# A nanobody against the protein component of ribonuclease P

The target is the protein component of ribonuclease P, the enzyme that trims precursor tRNAs, from a gammaproteobacterium.

Target sequence: MAGLAHDFPVTRRLHERATYDWVFKHTEYRHHDKCFMVLASRGKSEQGRLGVIVGKSNINKAVCRNRFKRITREAFRKTSNHYLDIIVLAKSQGDSLSKQDLCERLTLAFNKLIQKSEDKRDQALRD

Starting nanobody: QVQLQESGGGLVQAGGSLRLSCAASGSTLSDYLVGWYRQAPGKEREFVAGILLDDFTVYADSVKGRFTISRDNAKNTVYLQMNSLKPEDTAVYYCAVASYSLVLDLVNGGGYGFYWGQGTQVTVSS

Predicted structure:
């Protein structure tokens, strides 16, 4: 199944350790939810990138952690083009929502942060 | 190079409380992930609690509701408040500091590449 890795062509993962360090230290945008937190900083990639942090201490069962990651990646894949490096941190309530509800909340969170970044960019261009 | 000094350990009766401190010099702790780990005799070191952000903390299931990790940035110190102590909590407790690049290692209970303190003994008598 060599083509399965290529079936994630828009999957844009934060895999560089230095980029995690950068986003944590230089977070420009934050979104708080009962079930997760989202951090974002302007990245170098035109498509934006996603990191998902789901600790065993927050979501004990591996199947539930993988479900959270999968739903988060699905919501991220649906976003428009942007330049944000985004980190999603699962909270302990992060496996309590239906797939639909979690996806909707994540989508809302991503779109809010993208809009904030576009508004800031538009203001800088006028100045 | 970060230098870490744990303190606050000791002997306490079951049901009692202790507060551990981890004071740092040579680096600003708010720029790092900070975790507490413990190691009982004959057992592997295990994750206890971590602070990723002032408003984002994580706990091992065995200590949830009893232990609280916190940070005082003005004193460059991280604390572990331990309440309702049990004999099973007897261990050497270690403060650990890691770059945010190691966040996945911290949340999964790893410690590779971390800076470790010397440890402080906690003994809970029955």
């Amino acid at each position: 199944m060599a083509g399965l890795a290529h079936d994630f062509p828009v999957t844009r993962r934060l895999h560089e350790r230095a980029t995690y360090d950068w986003v944590f230290k230089h977070t420009e945008y934050r979104h708080h939810d009962k079930c997760f937190m989202v951090l974002a900083s302007r990245g170098k990639s035109e498509q934006g990138r996603l990191g998902v942090i789901v600790g065993k201490s927050n979501i004990n069962k591996a199947v539930c952690r993988n479900r959270f990651k999968r739903i988060t990646r699905e919501a991220f894949r649906k976003t428009s083009n942007h330049y944000l490096d985004i980190i999603v941190l699962a909270k302990s309530q992060g496996d309590s929502l239906s797939k639909q509800d979690l996806c909707e909340r994540l989508t809302l969170a991503f779109n809010k942060l993208i809009q904030k970044s576009e508004d800031k960019r538009d203001q800088a261009l006028r100045d | 190079q970060v230098q870490l000094q744990e303190s606050g350990g000791g002997l306490v009766q079951a049901g009692g409380s202790l507060r551990l401190s981890c004071a740092a010099s040579g680096s600003t702790l708010s720029d790092y992930l900070v975790g507490w780990y413990r190691q009982a005799p004959g057992k592997e070191r295990e994750f206890v609690a971590g602070i990723l952000l002032d408003d984002f903390t994580v706990y091992a299931d065995s200590v949830k509701g009893r232990f609280t990790i916190s940070r005082d940035n003005a004193k460059n110190t991280v604390y572990l408040q331990m309440n309702s102590l049990k004999p099973e909590d007897t261990a050497v407790y270690y403060c650990a500091v890691a770059s945010y690049s190691l966040v996945l290692d911290l949340v999964n209970g790893g410690g590779y590449g971390f800076y470790w303190g010397q440890g402080t003994q906690v003994t809970v008598s029955s």

Residues are numbered sequentially along each chain, not by an antibody scheme. The target's site combines a helical stretch from Arg17 to Lys25, strands carrying Arg30, His32, Met37, Leu39, Ile53 and Leu89, and a loop around Ser57 and Asn58. The nanobody meets it mainly with its CDR2 and CDR3 loops.

All structures and outcomes here come from computation, not experiment. Each round mutates the incumbent, the best design so far, and is judged against it.

## The CDR3 and CDR2 loops

Round 1 puts valine in place of Leu102, a CDR3 residue that only grazes the target's Arg17. The predicted interaction suffers badly, and the variant has no reliable pose. So faint a contact does not explain this, though a β-branched side chain may distort the loop.

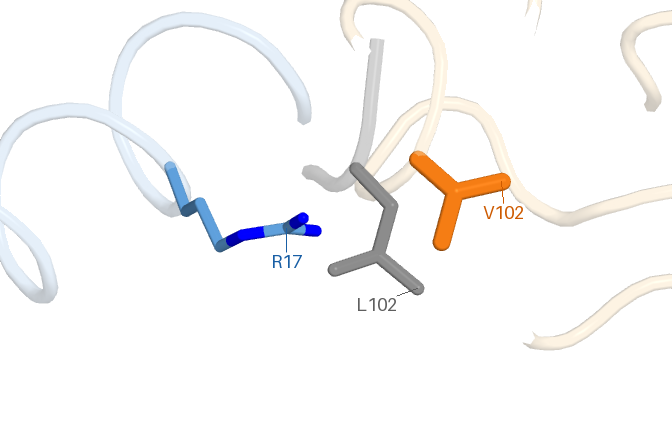
Valine in place of Leu102 near the target's Arg17, with the old side chain gray, the new one orange and target residues blue. Dashes in these pictures mark polar contacts in a single prediction; only those that persist from model to model count as bonds in the text.

Round 2 puts tyrosine in place of Val58 and histidine in place of Tyr59, both in CDR2. Both old residues brush the target's Ser57, and Val58 also brushes Asn58. The change is predicted to help binding, and this variant becomes the incumbent. Tyr58 packs against the target's Asn58, while His59 stays marginal. The ring's longer reach may matter, but neither mutation is tested alone.

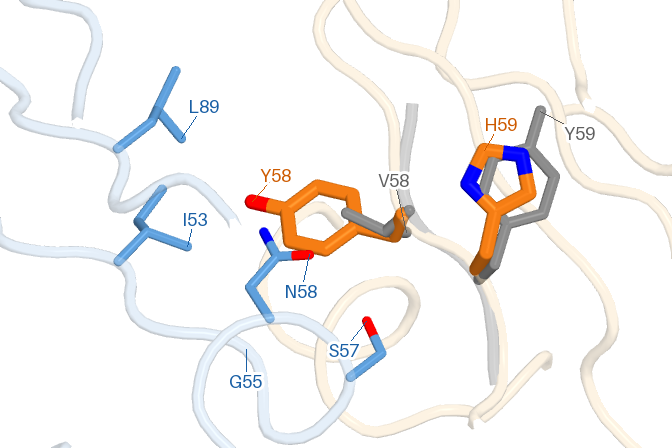
Tyrosine in place of Val58 and histidine in place of Tyr59, with the target's Ser57 and Asn58.

Round 3 puts glutamine in place of the binder's Leu53, which rests on the target's Phe24. Here the mutation sharply lowers predicted binding. No dependable pose emerges, so the cause is uncertain. In this incumbent, a polar amide may not make up for the lost hydrophobic packing.

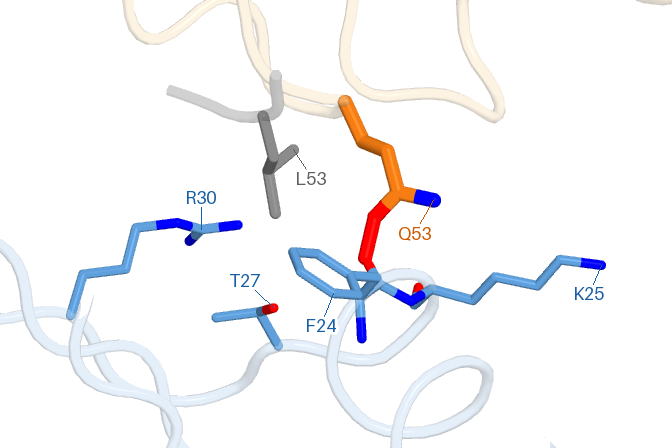
Glutamine in place of Leu53, with the target's Phe24, Lys25, Thr27 and Arg30.

Round 4 puts glycine in place of Leu52, another CDR2 residue lying against the target's Phe24. When it is introduced, predicted binding is greatly weakened and the complex cannot be modelled with confidence. Glycine removes the side chain and loosens the backbone, and either could be costly.

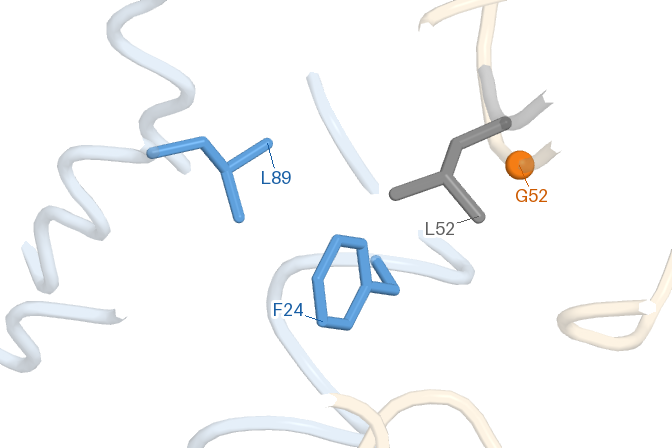
Glycine in place of Leu52, with the target's Phe24 and Leu89.

## Around the target's helix

Round 5 puts serine in place of Tyr100 and tyrosine in place of Leu104, both in CDR3. Tyr100 packs against the target's Asp21, Phe24 and Lys25, with a backbone hydrogen bond to Asp21. Leu104 sits on the target's Ile53. Think of the pair as a major downgrade to predicted binding, with no trustworthy pose. Losing one ring or crowding in the other could be responsible.

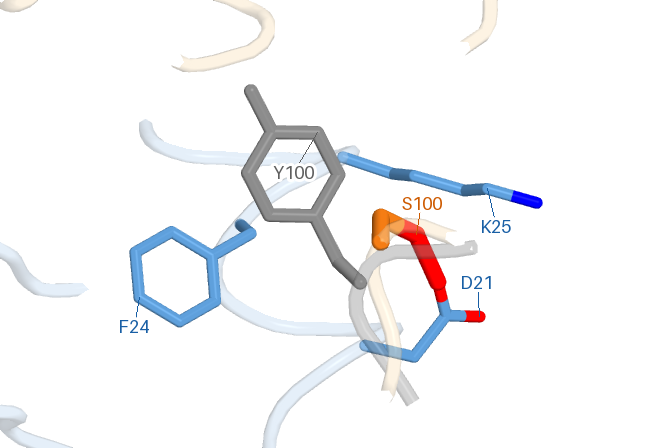
Serine in place of Tyr100, with the target's Asp21, Phe24 and Lys25.

Round 6 puts serine in place of Asp31, a CDR1 residue just within reach of the target's Lys25. Swapped into the incumbent, it does not appreciably alter predicted binding and is not kept. Serine is equally peripheral, suggesting that the charge here contributes little.

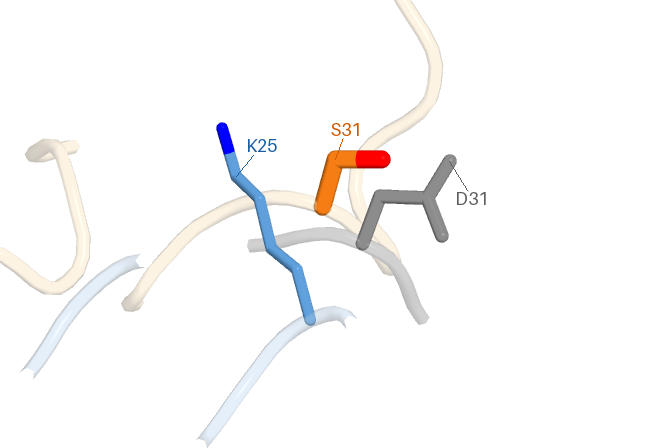
Serine in place of Asp31, near the target's Lys25.

Round 7 puts glycine in place of Asp105, whose carboxylate forms a salt bridge from CDR3 to the target's Arg17. The modelled interaction suffers severely, leaving no convincing pose. The lost charge pair is the likely reason, perhaps compounded by a floppier loop.

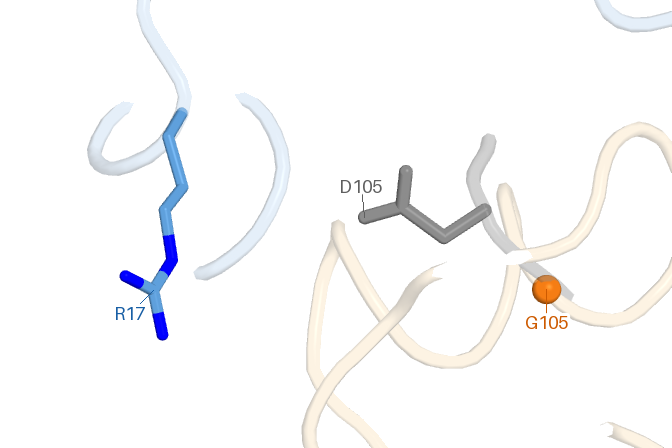
Glycine in place of Asp105, with the target's Arg17.

Round 8 puts leucine in place of Tyr100, on the target's helix, and isoleucine in place of Val107, a CDR3 residue against the target's Ile53. The change is predicted to hurt binding greatly, and the binder's placement becomes uncertain. Both new residues are hydrophobic, so shape probably matters at one position or both.

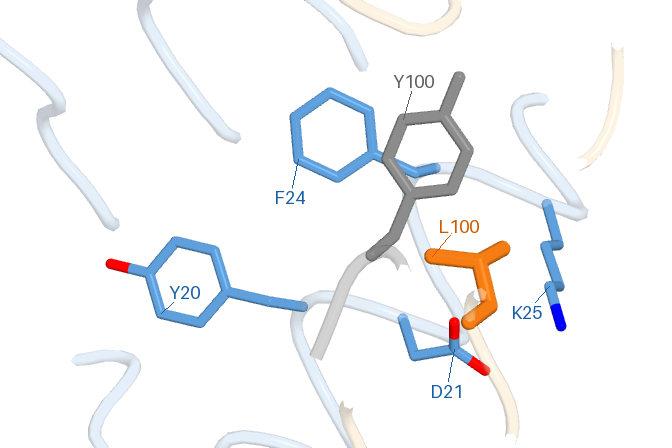
Leucine in place of Tyr100, laid onto the earlier design's pose, with the target's Tyr20, Asp21, Phe24 and Lys25.

Round 9 puts threonine in place of Leu52 and glutamate in place of Tyr100, both of which contact the target's Phe24. Here the pair lowers predicted binding steeply, again without a reliable pose. Both reduce the hydrophobic cover of Phe24, and glutamate may repel the target's Asp21, but their effects cannot be separated.

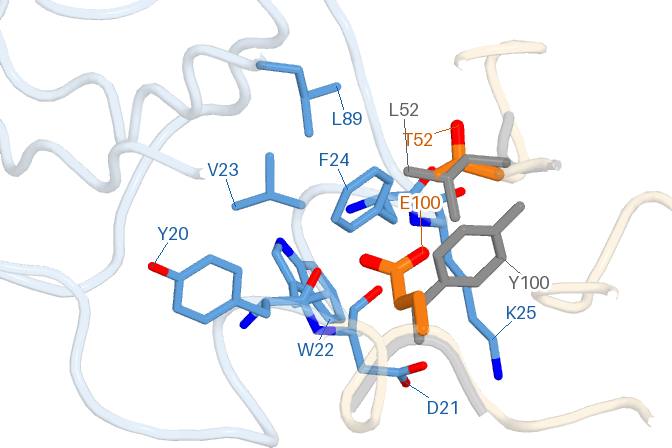
Glutamate in place of Tyr100 and threonine in place of Leu52, laid onto the earlier design's pose, with target residues including Asp21, Phe24 and Leu89.

Round 10 puts tryptophan in place of Ser101 and leucine in place of Val107. Ser101 packs on the target's Arg17 and hydrogen-bonds to it through its own backbone, while Val107 contacts the target's Ile53. With both introduced, predicted binding is much weakened.

Trp101 still touches Arg17 but loses the hydrogen bond. Leu107 moves to the target's Gly55 and Ser57, and the binder's Asn108 engages the target's Lys56. Meanwhile, the binder's Ser99, Val103 and Leu104 lose their respective contacts with the target's Asp21, Tyr20 and Ile53. The added bulk seems to shift CDR3 out of its seat.

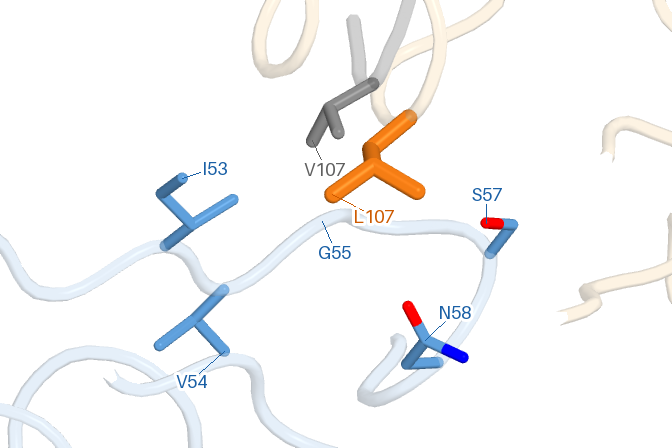
Leucine in place of Val107, with the target's Ile53, Gly55 and Ser57.

## The target's strands and adjoining loop

Round 11 puts glutamate in place of Asp54 and tyrosine in place of Phe56, both in CDR2. Asp54 has no stable partner, while Phe56 packs against the target's Met37, Leu89 and Lys91. Think of this pair as a downgrade to predicted binding.

Glu54 gains a salt bridge to the target's Arg30. Tyr56 keeps Met37 and Leu89, trades Lys91 for Ala90, and hydrogen-bonds to the target's Asn58 and the Ala90 backbone. New polar contacts need not repay the cost of shedding water, which may be the difficulty here.

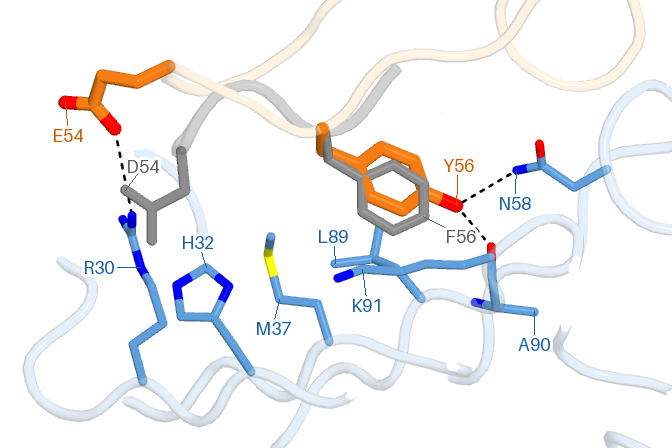
Tyrosine in place of Phe56 and glutamate in place of Asp54, with target residues including Arg30, Met37, Asn58, Leu89 and Ala90.

Round 12 puts leucine in place of Phe56, on that same patch, and phenylalanine in place of Tyr100, on the helix. Swapped into the incumbent, they strongly impair predicted binding. Phe100 preserves the tyrosine's contacts, whereas Leu56 retains only the target's Leu89. This points toward the smaller side chain at 56, without isolating it.

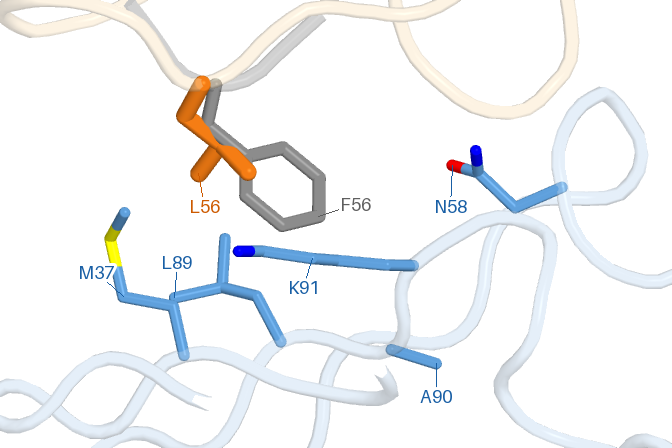
Leucine in place of Phe56, with the target's Met37, Leu89 and Lys91.

Round 13 puts phenylalanine in place of Tyr58, which packs against the target's Asn58. The predicted interaction is essentially unaffected, and the incumbent stays. Phe58 only skims the target's Ser57 and Asn58, and the binder's Tyr100 loses contact with the target's Lys25. The hydroxyl appears dispensable.

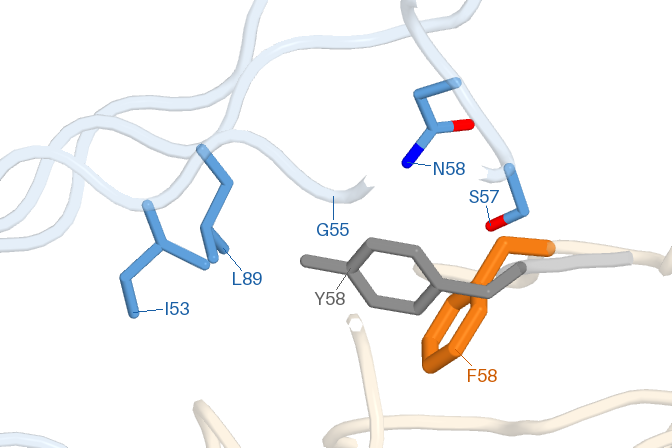
Phenylalanine in place of Tyr58, with the target's Ser57 and Asn58.

Round 14 puts serine in place of Asp31, which grazes the target's Lys25, and glutamate in place of Asp54, which has no steady partner. The change helps predicted binding, and both mutations are carried forward.

The contacts do not explain the gain: Ser31 remains marginal, Glu54 finds no lasting contact, and Tyr100 lets go of the target's Lys25. Since Ser31 alone was neutral, Glu54 or the combination probably matters. This also casts suspicion on Tyr56 in round 11.

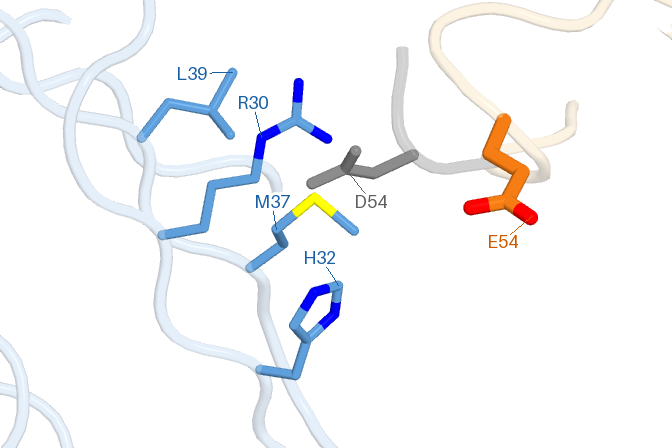
Glutamate in place of Asp54, with the target's Arg30, His32, Met37 and Leu39.

## Around the target's Phe24

Round 15 puts isoleucine in place of Val103, which nestles among the target's Tyr20, Phe24 and Ile53. Here the mutation lowers predicted binding. Ile103 keeps Phe24 and Ile53 but loses Tyr20, although the binder's Leu52 gains packing on Phe24. The space seems too snug for an extra carbon.

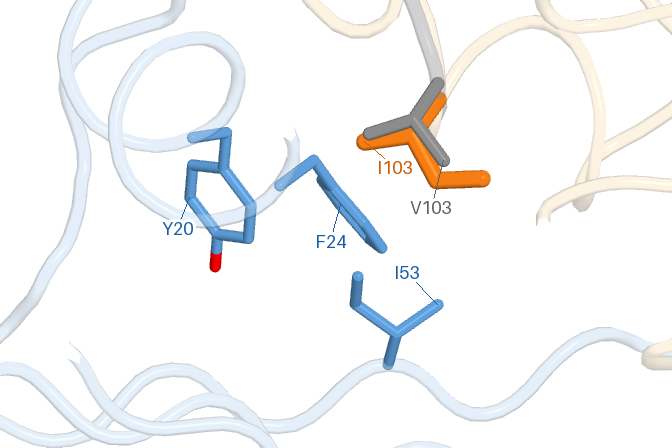
Isoleucine in place of Val103, with the target's Tyr20, Phe24 and Ile53.

Round 16 puts alanine in place of Leu52, which in this incumbent only lightly touches the target's Phe24 and Leu89. When it is introduced, predicted binding is greatly weakened. Ala52 makes no stable contact, and the binder's Leu53 loses the target's Leu39, though Glu54 picks up the target's Met37. Together with the glycine result, this suggests that leucine's bulk supports CDR2.

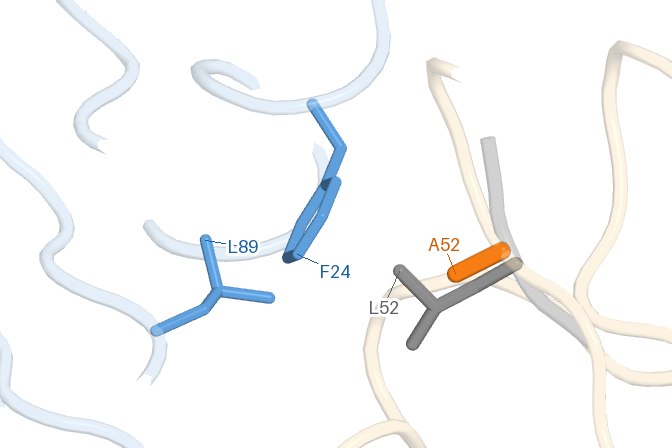
Alanine in place of Leu52, with the target's Phe24 and Leu89.

Round 17 again puts glutamine in place of Leu53, which now packs against the target's Phe24, Met37 and Leu39. Think of it this time as an upgrade to predicted binding, and the variant becomes the incumbent.

Gln53 keeps packing on Phe24 and Leu39 while hydrogen-bonding to the target's Thr27 and the Phe24 backbone. The binder's Glu54 engages the target's Arg30 and His32, and Leu52 settles on Phe24, although Val107 loses the target's Gly55. Only Ser31 and Glu54 distinguish this variant from that of round 3. Plausibly, the neighbouring glutamate helps position the loop so that the amide finds partners.

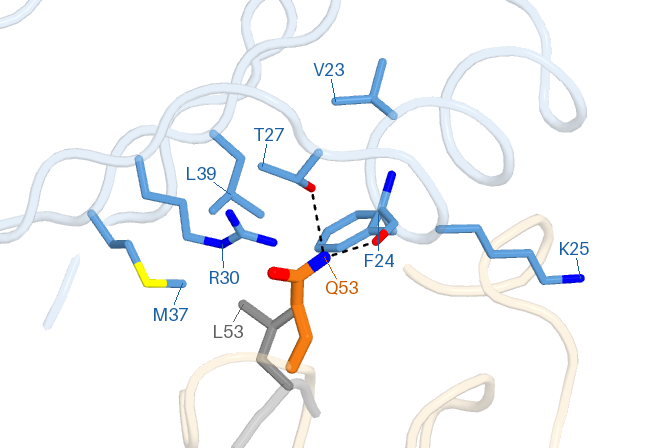
Glutamine in place of Leu53, with target residues including Phe24, Thr27, Arg30 and Leu39.

## What the target wants from a binder

The best design carries Ser31, Gln53, Glu54, Tyr58 and His59. It is predicted to bind far better than the starting nanobody, with a confidently modelled interface.

Final nanobody: QVQLQESGGGLVQAGGSLRLSCAASGSTLSSYLVGWYRQAPGKEREFVAGILQEDFTYHADSVKGRFTISRDNAKNTVYLQMNSLKPEDTAVYYCAVASYSLVLDLVNGGGYGFYWGQGTQVTVSS

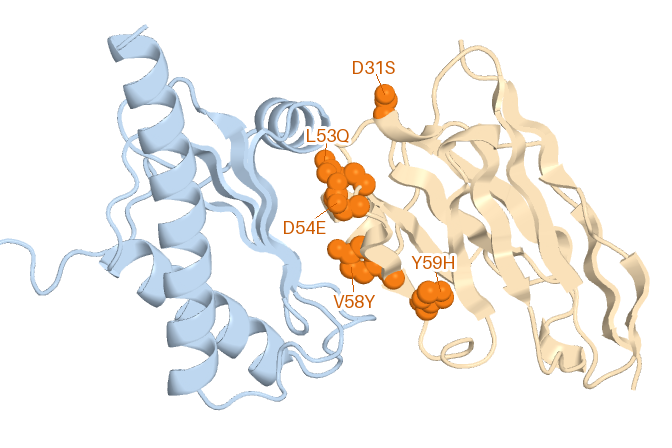
The final complex, with the target pale blue, the binder pale orange and side chains that differ from the start as orange spheres.

The predictions favor close hydrophobic packing around the target's Phe24 and Ile53, supplied by the binder's Leu52, a compact Val103, Leu104 and Val107. They favor Asp105 opposite the target's Arg17. Mutations made in pairs more tentatively support an aromatic ring at binder position 100, a small residue at 101, and Phe56 against the target's Met37 and Leu89.

At the edges, the predictions favor Gln53 in the company of Glu54, which forms a salt bridge to the target's Arg30 in the final model. Either tyrosine or phenylalanine serves at binder position 58. They disfavor shrinking Leu52, removing Asp105, putting valine at 102 and adding bulk within CDR3.